The target is a DNA ligase from Bacillota, possibly a single domain of the enzyme.

Target sequence: MFRGEKIVFTGKLDTLSRKQAQDLVSALGGKPQAAVTKDTTILVIGKATISLFQEDSRSLKMQKVEALQEEGQAISVLSEKAFLEQVSAHLNQVVGMMKVNGK

Starting minibinder sequence: SEERRRRRRMIRRLIVLLLQIILRQGYDPEKMVIFLKMTKDALDALMNGDDEAAEELLEILSELMGKDIEELKREGEKKWPDDDDEED

Computed backbone of the complex, before any changes:
């Protein structure tokens, strides 16, 4: 279940658009965020656009996540594939909850 | 690139169907279980590169939910146009 997960996306995703990914997170009970905060629990990274004059193509969001991790914040960094695998697992959880809770 | 665009269009249909399942009331719990399981199976097929299996599952799911395939394509294109991505 994505409940309690606060998820930020950065970079260009291969399979999903940014909006598709955010709408999917919302539908599954998570909270998509536009920016990394002290509540962020997951960063999903896509491809970075490499600048001709930069040695490091990390996004500003990734840099902020790294800083927060050094401060002790528990943030998982996922590829798009790993994110989609969690969506698949989450669908199994939603099915189970619908059978029991009856609300 | 062409395969990538086709997969994005299948994902659009999948997400439209999933949102309709999750956000709507009106399906009984037994049908909701079936619809969610088929959605998961289609997503798994896409992740494994089995585009033919994914398309078949999405087609069957659309029929079971009473959705017109052409309407689903139009909804997906309206909600998520091909060129809507931005880098931050």

Binding was never measured, and every structure and effect described here comes from computational prediction.

## Design 1: R8N/I15E/L36I

In the starting binder, which is the first template, I15 of helix 1 packs against target Q20. R8 grazes target D14 to S17 and Q20, and L36 of helix 2 grazes target L91, V94, V95 and M98. Predicted affinity falls sharply, and the mutations are discarded. The binder no longer has a reliable modelled placement. A charge at a hydrophobic packing position makes I15E a plausible cause, but it is not tested alone.

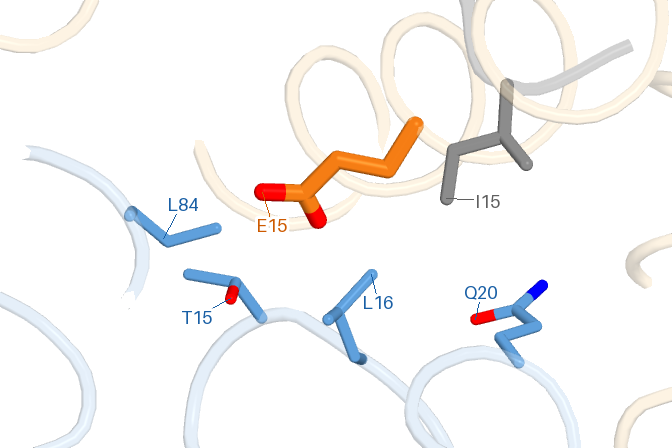
Close-up of I15E near target T15, L16, Q20 and L84, with the old side chain in gray, the new one in orange and target residues in blue. In every panel, a dashed line is a polar contact in that particular model; the text counts only contacts that most of the models share.

## Design 2: W80Y

Binder W80, in the loop after helix 4, lies against target K19, Q20 and D23 and hydrogen-bonds to D23. The mutation is predicted to be strongly beneficial, and this design becomes the template. Tyrosine keeps all of these interactions. In helix 1, binder R12 gains a hydrogen bond to the target T15 backbone and packing on L16, while binder L19 reaches target L91. The smaller ring may let helix 1 settle more favorably while still supplying a donor to the aspartate.

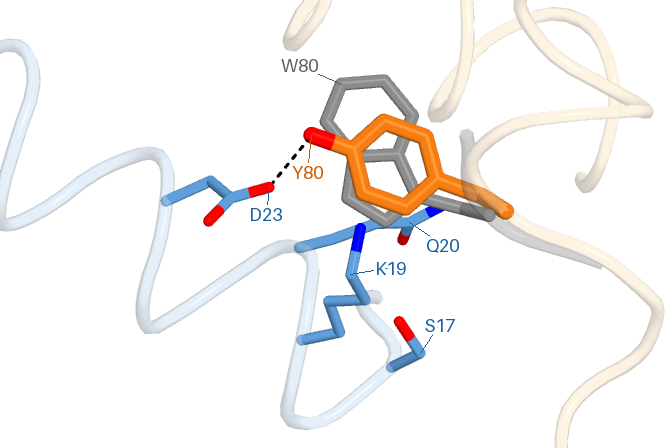
W80Y with target S17, K19, Q20 and D23.

## Design 3: Q20M

Binder Q20, in helix 1, makes only glancing contact with target D23 and A27. With methionine, predicted affinity falls, so the template is kept. M20 packs on target D23, and binder V16 now meets target L24. A nonpolar side chain may be a poor neighbor for the carboxylate, although the added contacts do not themselves explain the loss.

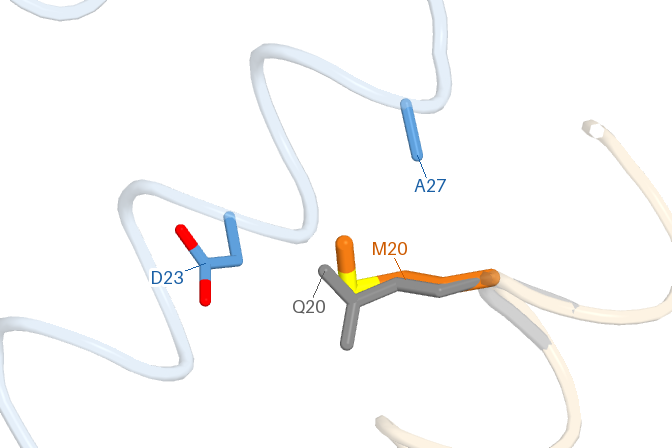
Q20M with target D23 and A27.

## Design 4: D85E

In the binder's acidic C-terminal tail, D85 packs on target S17 and hydrogen-bonds to the backbone of R18. Lengthening it is predicted to be neutral and is not adopted. E85 only brushes target R18 and K19, while binder L23 gains contact with target L28. The exact geometry of this acid appears to matter little.

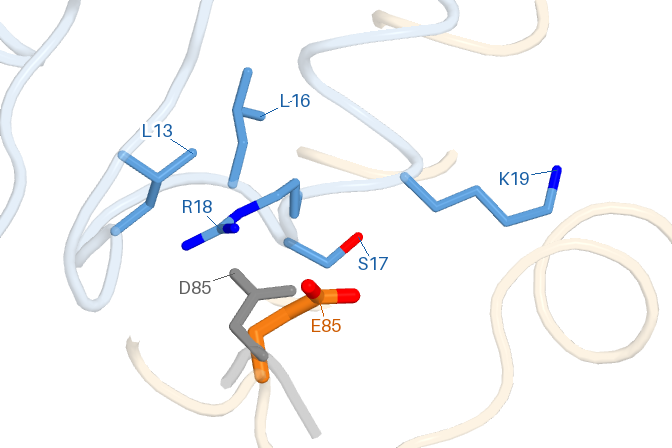
D85E with target L13, L16, S17, R18 and K19.

## Design 5: L43S

Binder L43, in helix 2, rests on target V87 and S88. Serine is predicted to be deleterious, and leucine stays. S43 has no lasting contact, and other helix 2 contacts disappear: binder L36 with target M98, K40 with target S88, and M47 with target L84. New contacts from binder V16, Q20 and P29 do not compensate. The leucine's nonpolar bulk probably helps seat the whole helix.

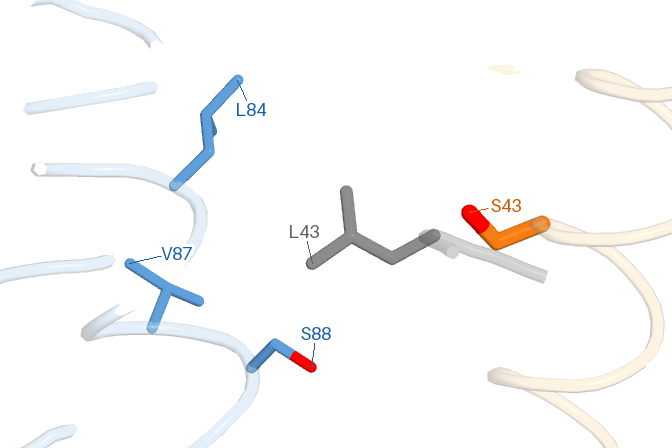
L43S with target L84, V87 and S88.

## Design 6: Y27F/K37Q/D88N

The binder's terminal residue, D88, hydrogen-bonds to target T10 and forms salt bridges with R18 and K61. Binder K37 in helix 2 grazes target V95, and Y27, in a loop, has no stable contact. Predicted affinity falls, and the set is dropped. N88 loses its partners, Q37 skims target V95 and K99, and F27 remains out of contact. The lost salt bridges are the most visible change, but they need not be the cause when three residues change together.

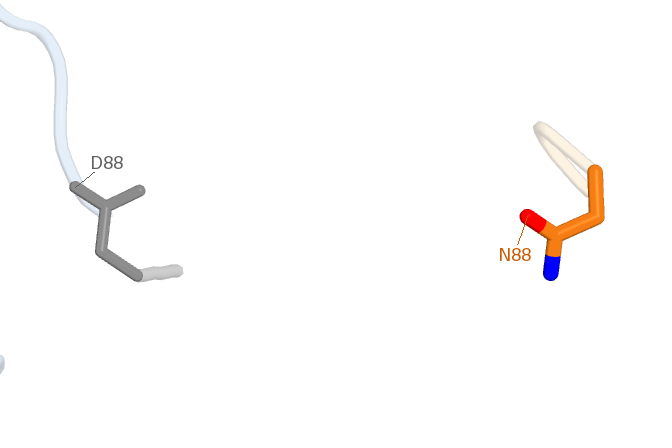
D88N, with the old binder superposed on the new pose and no target residue near enough to draw.

## Design 7: R13A

Binder R13, in helix 1, sits at the edge of the interface, just touching target Q20. Truncation lowers predicted affinity, leaving the template unchanged. A13 makes no persistent contact. Binder R12, L19 and L36 lose their packing on target L16, L91 and M98, respectively, while binder R4, I11 and I15 recover contacts seen in the starting complex. The arginine may therefore act indirectly, by favoring the template's placement of helix 1.

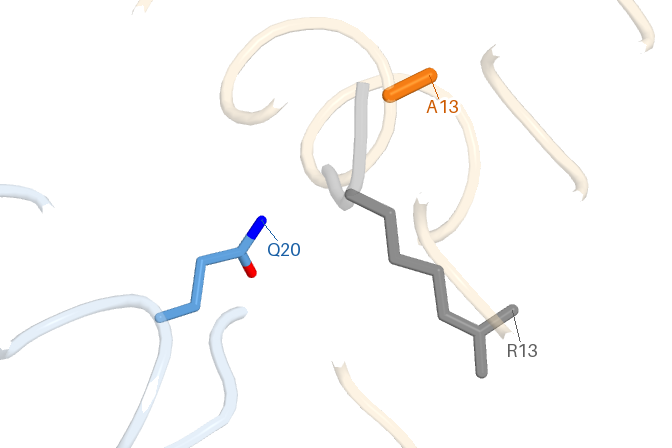
R13A with target Q20.

## Design 8: Q20T

Binder Q20, lightly touching target D23 and A27, is now replaced by a shorter polar residue. This is predicted to be deleterious and is not retained. T20 keeps only a faint contact with target A27. Both methionine and threonine thus fare worse than glutamine, which suggests a preference for a side chain that is long as well as polar.

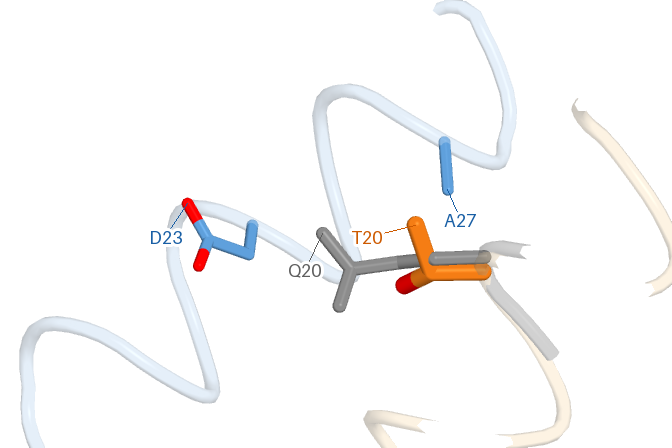
Q20T with target D23 and A27.

## Design 9: Y27F/E86D/D88N

The backbone of binder E86, in the tail, hydrogen-bonds to target R18. Binder D88 engages target T10, R18 and K61, while Y27 has no stable partner. Together the mutations produce a large fall in predicted affinity, and none is kept. D86 packs on target K12, N88 merely brushes its former site, and binder D85 leaves target S17. The tail's rearrangement may contribute, but Y27F is also shared with design 6 and cannot be excluded.

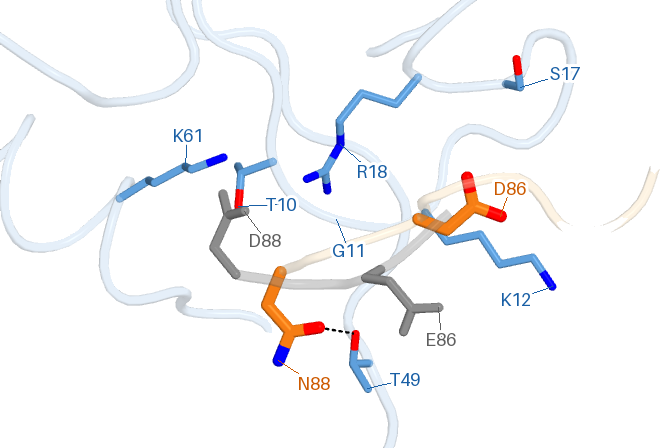
E86D and D88N with target T10, G11, K12, S17, R18, T49 and K61.

## Design 10: D83N

Binder D83 lies in the tail without a consistent target partner. Predicted affinity is essentially unchanged, and the template stands. N83 also stays out of contact, so this particular charge seems dispensable.

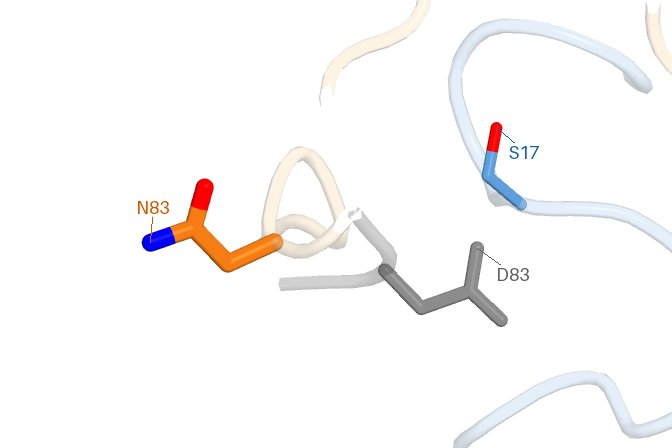
D83N with target S17.

## Design 11: K79R

Binder K79, in helix 4, is in marginal contact with target K19 and D23. Arginine is predicted to be neutral and is not carried forward. It makes the same light contacts, and binder L46 gains packing on target T15. Either cation probably experiences a similar balance between the neighboring acid and base.

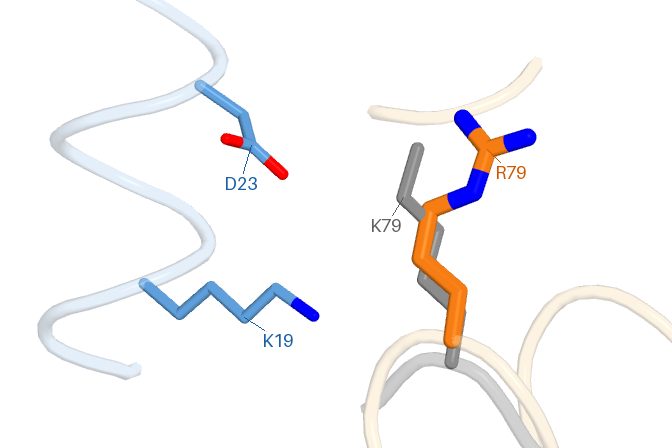
K79R with target K19 and D23.

## Design 12: L19M/L23M/E87K

In helix 1, binder L19 packs on target L24 and L91, and L23 on target A27. Binder E87, in the tail, lies against target G11. The combination is predicted to be strongly deleterious and is set aside. M19 shifts to target D23 and A27, while M23 and K87 make no lasting contact. Binder R12 loses its hydrogen bond to target T15, and binder K40 its packing on target S88. Withdrawal from the target leucines and charge reversal near a basic patch are both plausible, unseparated causes.

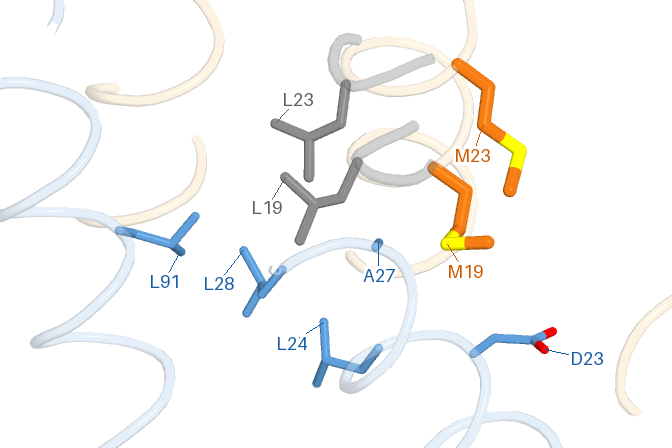
L19M and L23M with target D23, L24, A27, L28 and L91.

## Design 13: V16P/L23M/P29R

Binder V16 and L23, in helix 1, pack on target Q20 and A27, respectively, while P29 at the start of helix 2 has no regular contact. Predicted affinity rises markedly, and this design becomes the template. P16 covers target L24 as well as Q20, M23 keeps the contact with A27, and R29 reaches target M98. Binder L19, Q20 and L46 add packing on target A27, D23 and T15, respectively.

Proline usually disrupts helices, but here it may bend helix 1 into a closer fit, while arginine's long aliphatic stem could extend the contact along helix 2. No mutation can be credited individually. L23M also occurs in design 12, so it is evidently tolerated in at least one context.

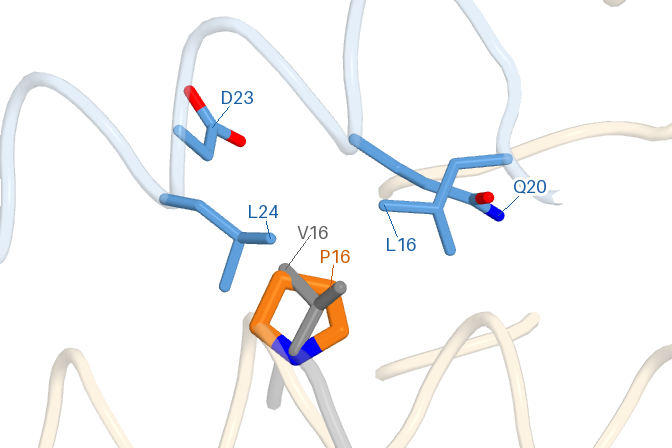
V16P with target L16, Q20, D23 and L24.

## Design 14: Q20R/K79R/D88S

In the new template, binder Q20 packs on target D23, and K79 forms a salt bridge with D23 while lying near target K19. Binder D88 hydrogen-bonds to target T10 and the G11 backbone and pairs with R18 and K61. Predicted affinity holds steady, and the template is retained. R20 only grazes target A27, R79 reproduces the lysine's interactions, and S88 loses all stable contact. Unless the other mutations compensate, the terminal salt bridges contribute less than their appearance suggests, which cautions against blaming D88N for designs 6 and 9.

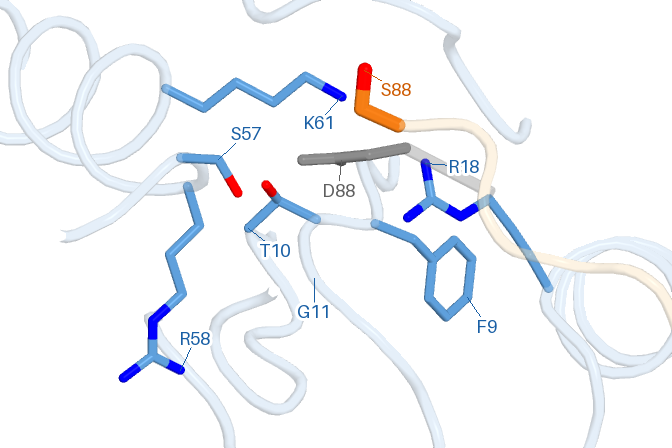
D88S with target F9, T10, G11, R18, S57, R58 and K61.

## Design 15: E86D

Binder E86 now packs against target K12. Shortening it is predicted to be neutral, so glutamate remains. D86 loses that contact, and binder R29 gains a hydrogen bond to the backbone of target N101. Like design 4, this suggests that the tail tolerates exchanges between acids.

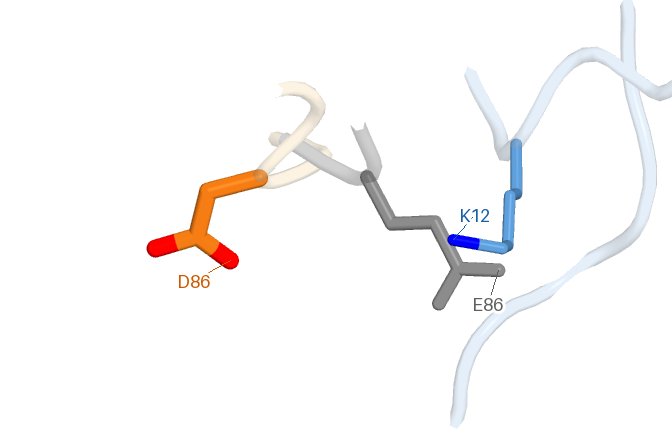
E86D with target K12.

## Design 16: S62A

Binder S62, in helix 3, makes no sustained contact with the target. The mutation has no appreciable effect on predicted affinity and is not adopted. A62 is likewise out of contact, as expected for a small change away from the interface.

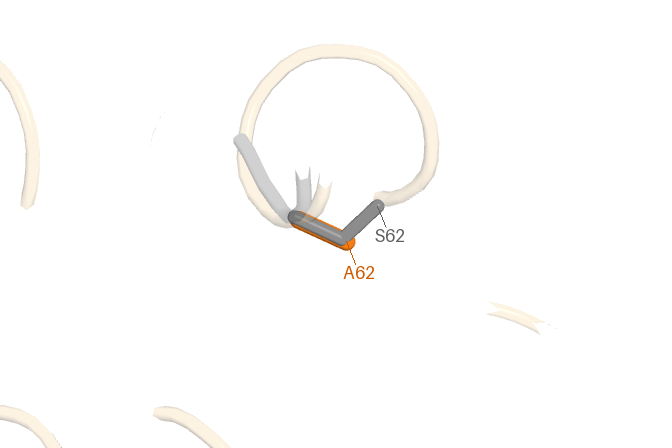
S62A, with no target residue close enough to be shown.

## Design 17: R12D/V33M/D44H

Binder R12 packs on target T15 and L16 and hydrogen-bonds to the T15 backbone. In helix 2, V33 packs on target M98 and K99, and D44 hydrogen-bonds to target S88. Predicted affinity falls steeply, and the template is kept. D12 bonds to target Q20 instead, H44 has no stable partner, and M33 adds target V95. Binder P16 loses target Q20 and L24, binder L19 loses target L28, and binder R4 and R8 bond to the target L13 backbone. Helix 1 appears to have slipped, perhaps because aspartate lacks arginine's reach and donor groups, though the other mutations may share responsibility.

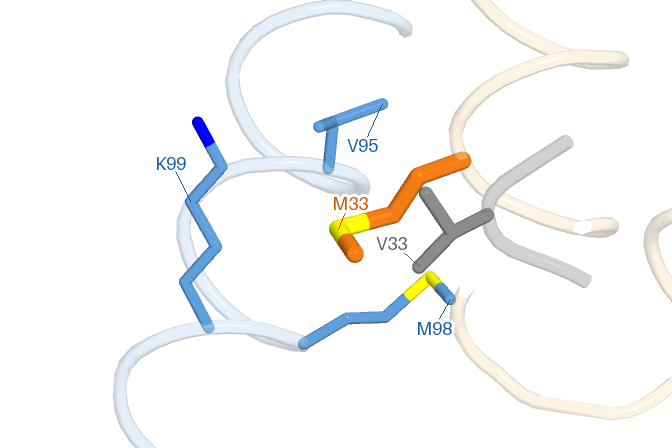
V33M with target V95, M98 and K99.

## Design 18: R13Y/R29Q/E87A

Binder R13 grazes target Q20, R29 packs on target M98, and the backbone of E87 hydrogen-bonds to target R18. This set is predicted to be highly deleterious and is discarded. Locally, little is lost: Y13 packs on target Q20, Q29 keeps M98 and bonds to its backbone, and A87 retains the bond to R18. However, binder R12, Q20 and M23 lose their packing on target L16, D23 and A27, respectively. The R12 contact also disappears with R13A, so replacing R13 may again disturb helix 1, although this design does not isolate it.

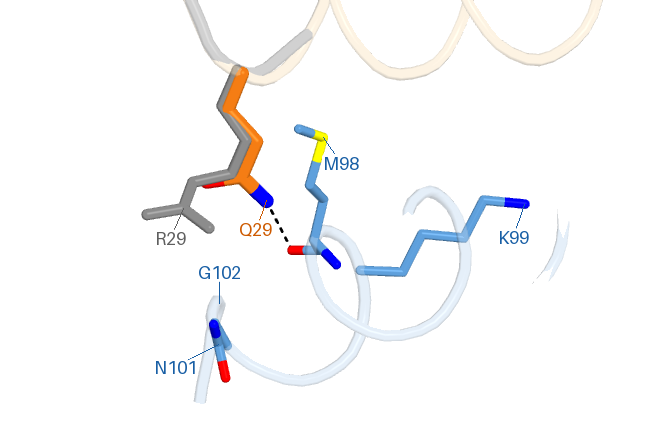
R29Q with target M98, K99, N101 and G102.

## Final design and target preferences

The best design overall is design 13, which carries V16P/L23M/P29R/W80Y. Its modelled interface is confident, and its predicted affinity is far above that of the starting binder.

Final sequence: SEERRRRRRMIRRLIPLLLQIIMRQGYDREKMVIFLKMTKDALDALMNGDDEAAEELLEILSELMGKDIEELKREGEKKYPDDDDEED

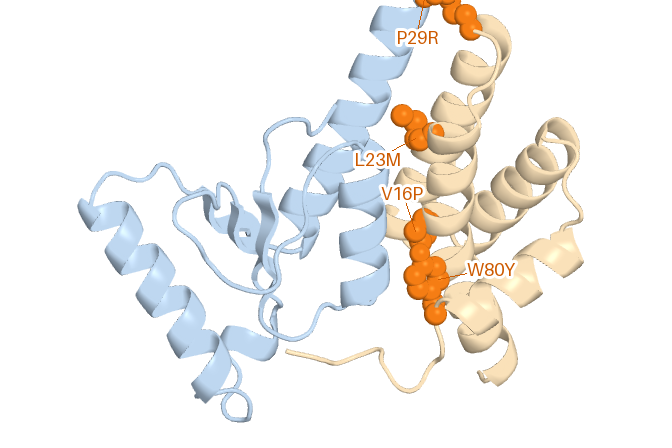
The final complex, with the target in pale blue, the binder in pale orange and side chains that differ from the start as orange spheres.

The predictions favor two binder helices that present largely nonpolar surfaces. On helix 1, P16, L19 and M23 cover target Q20, L24, A27 and L28, while R12 provides a long hydrogen-bond donor at target T15 and L16. Arginine at binder position 13 and glutamine at 20 are preferred to the single substitutions tried, despite their modest contacts.

On helix 2, binder position 43 calls for a sizeable hydrophobic side chain against target V87 and S88. It is flanked by binder K40, D44 and M47, which meet target L84, S88, L91 and N92, with D44 supplying a hydrogen bond. Binder R29, M32, V33 and L36 gather around target M98.

Beside target K19, Q20 and D23, the predictions favor an aromatic donor at binder position 80, with tyrosine well ahead of tryptophan. Either lysine or arginine serves at 79. The acidic tail complements target K12, R18 and K61, but several of its individual contacts appear dispensable.

The clearest changes to avoid are shrinking binder L43 or R13 and placing methionine or threonine at 20. Acids at binder positions 12 and 15, methionine at 19 and lysine at 87 are suspect, though each is tested only in combination. Across the series, predicted affinity seems to depend more on how well both helices sit than on extra contacts made by any one side chain.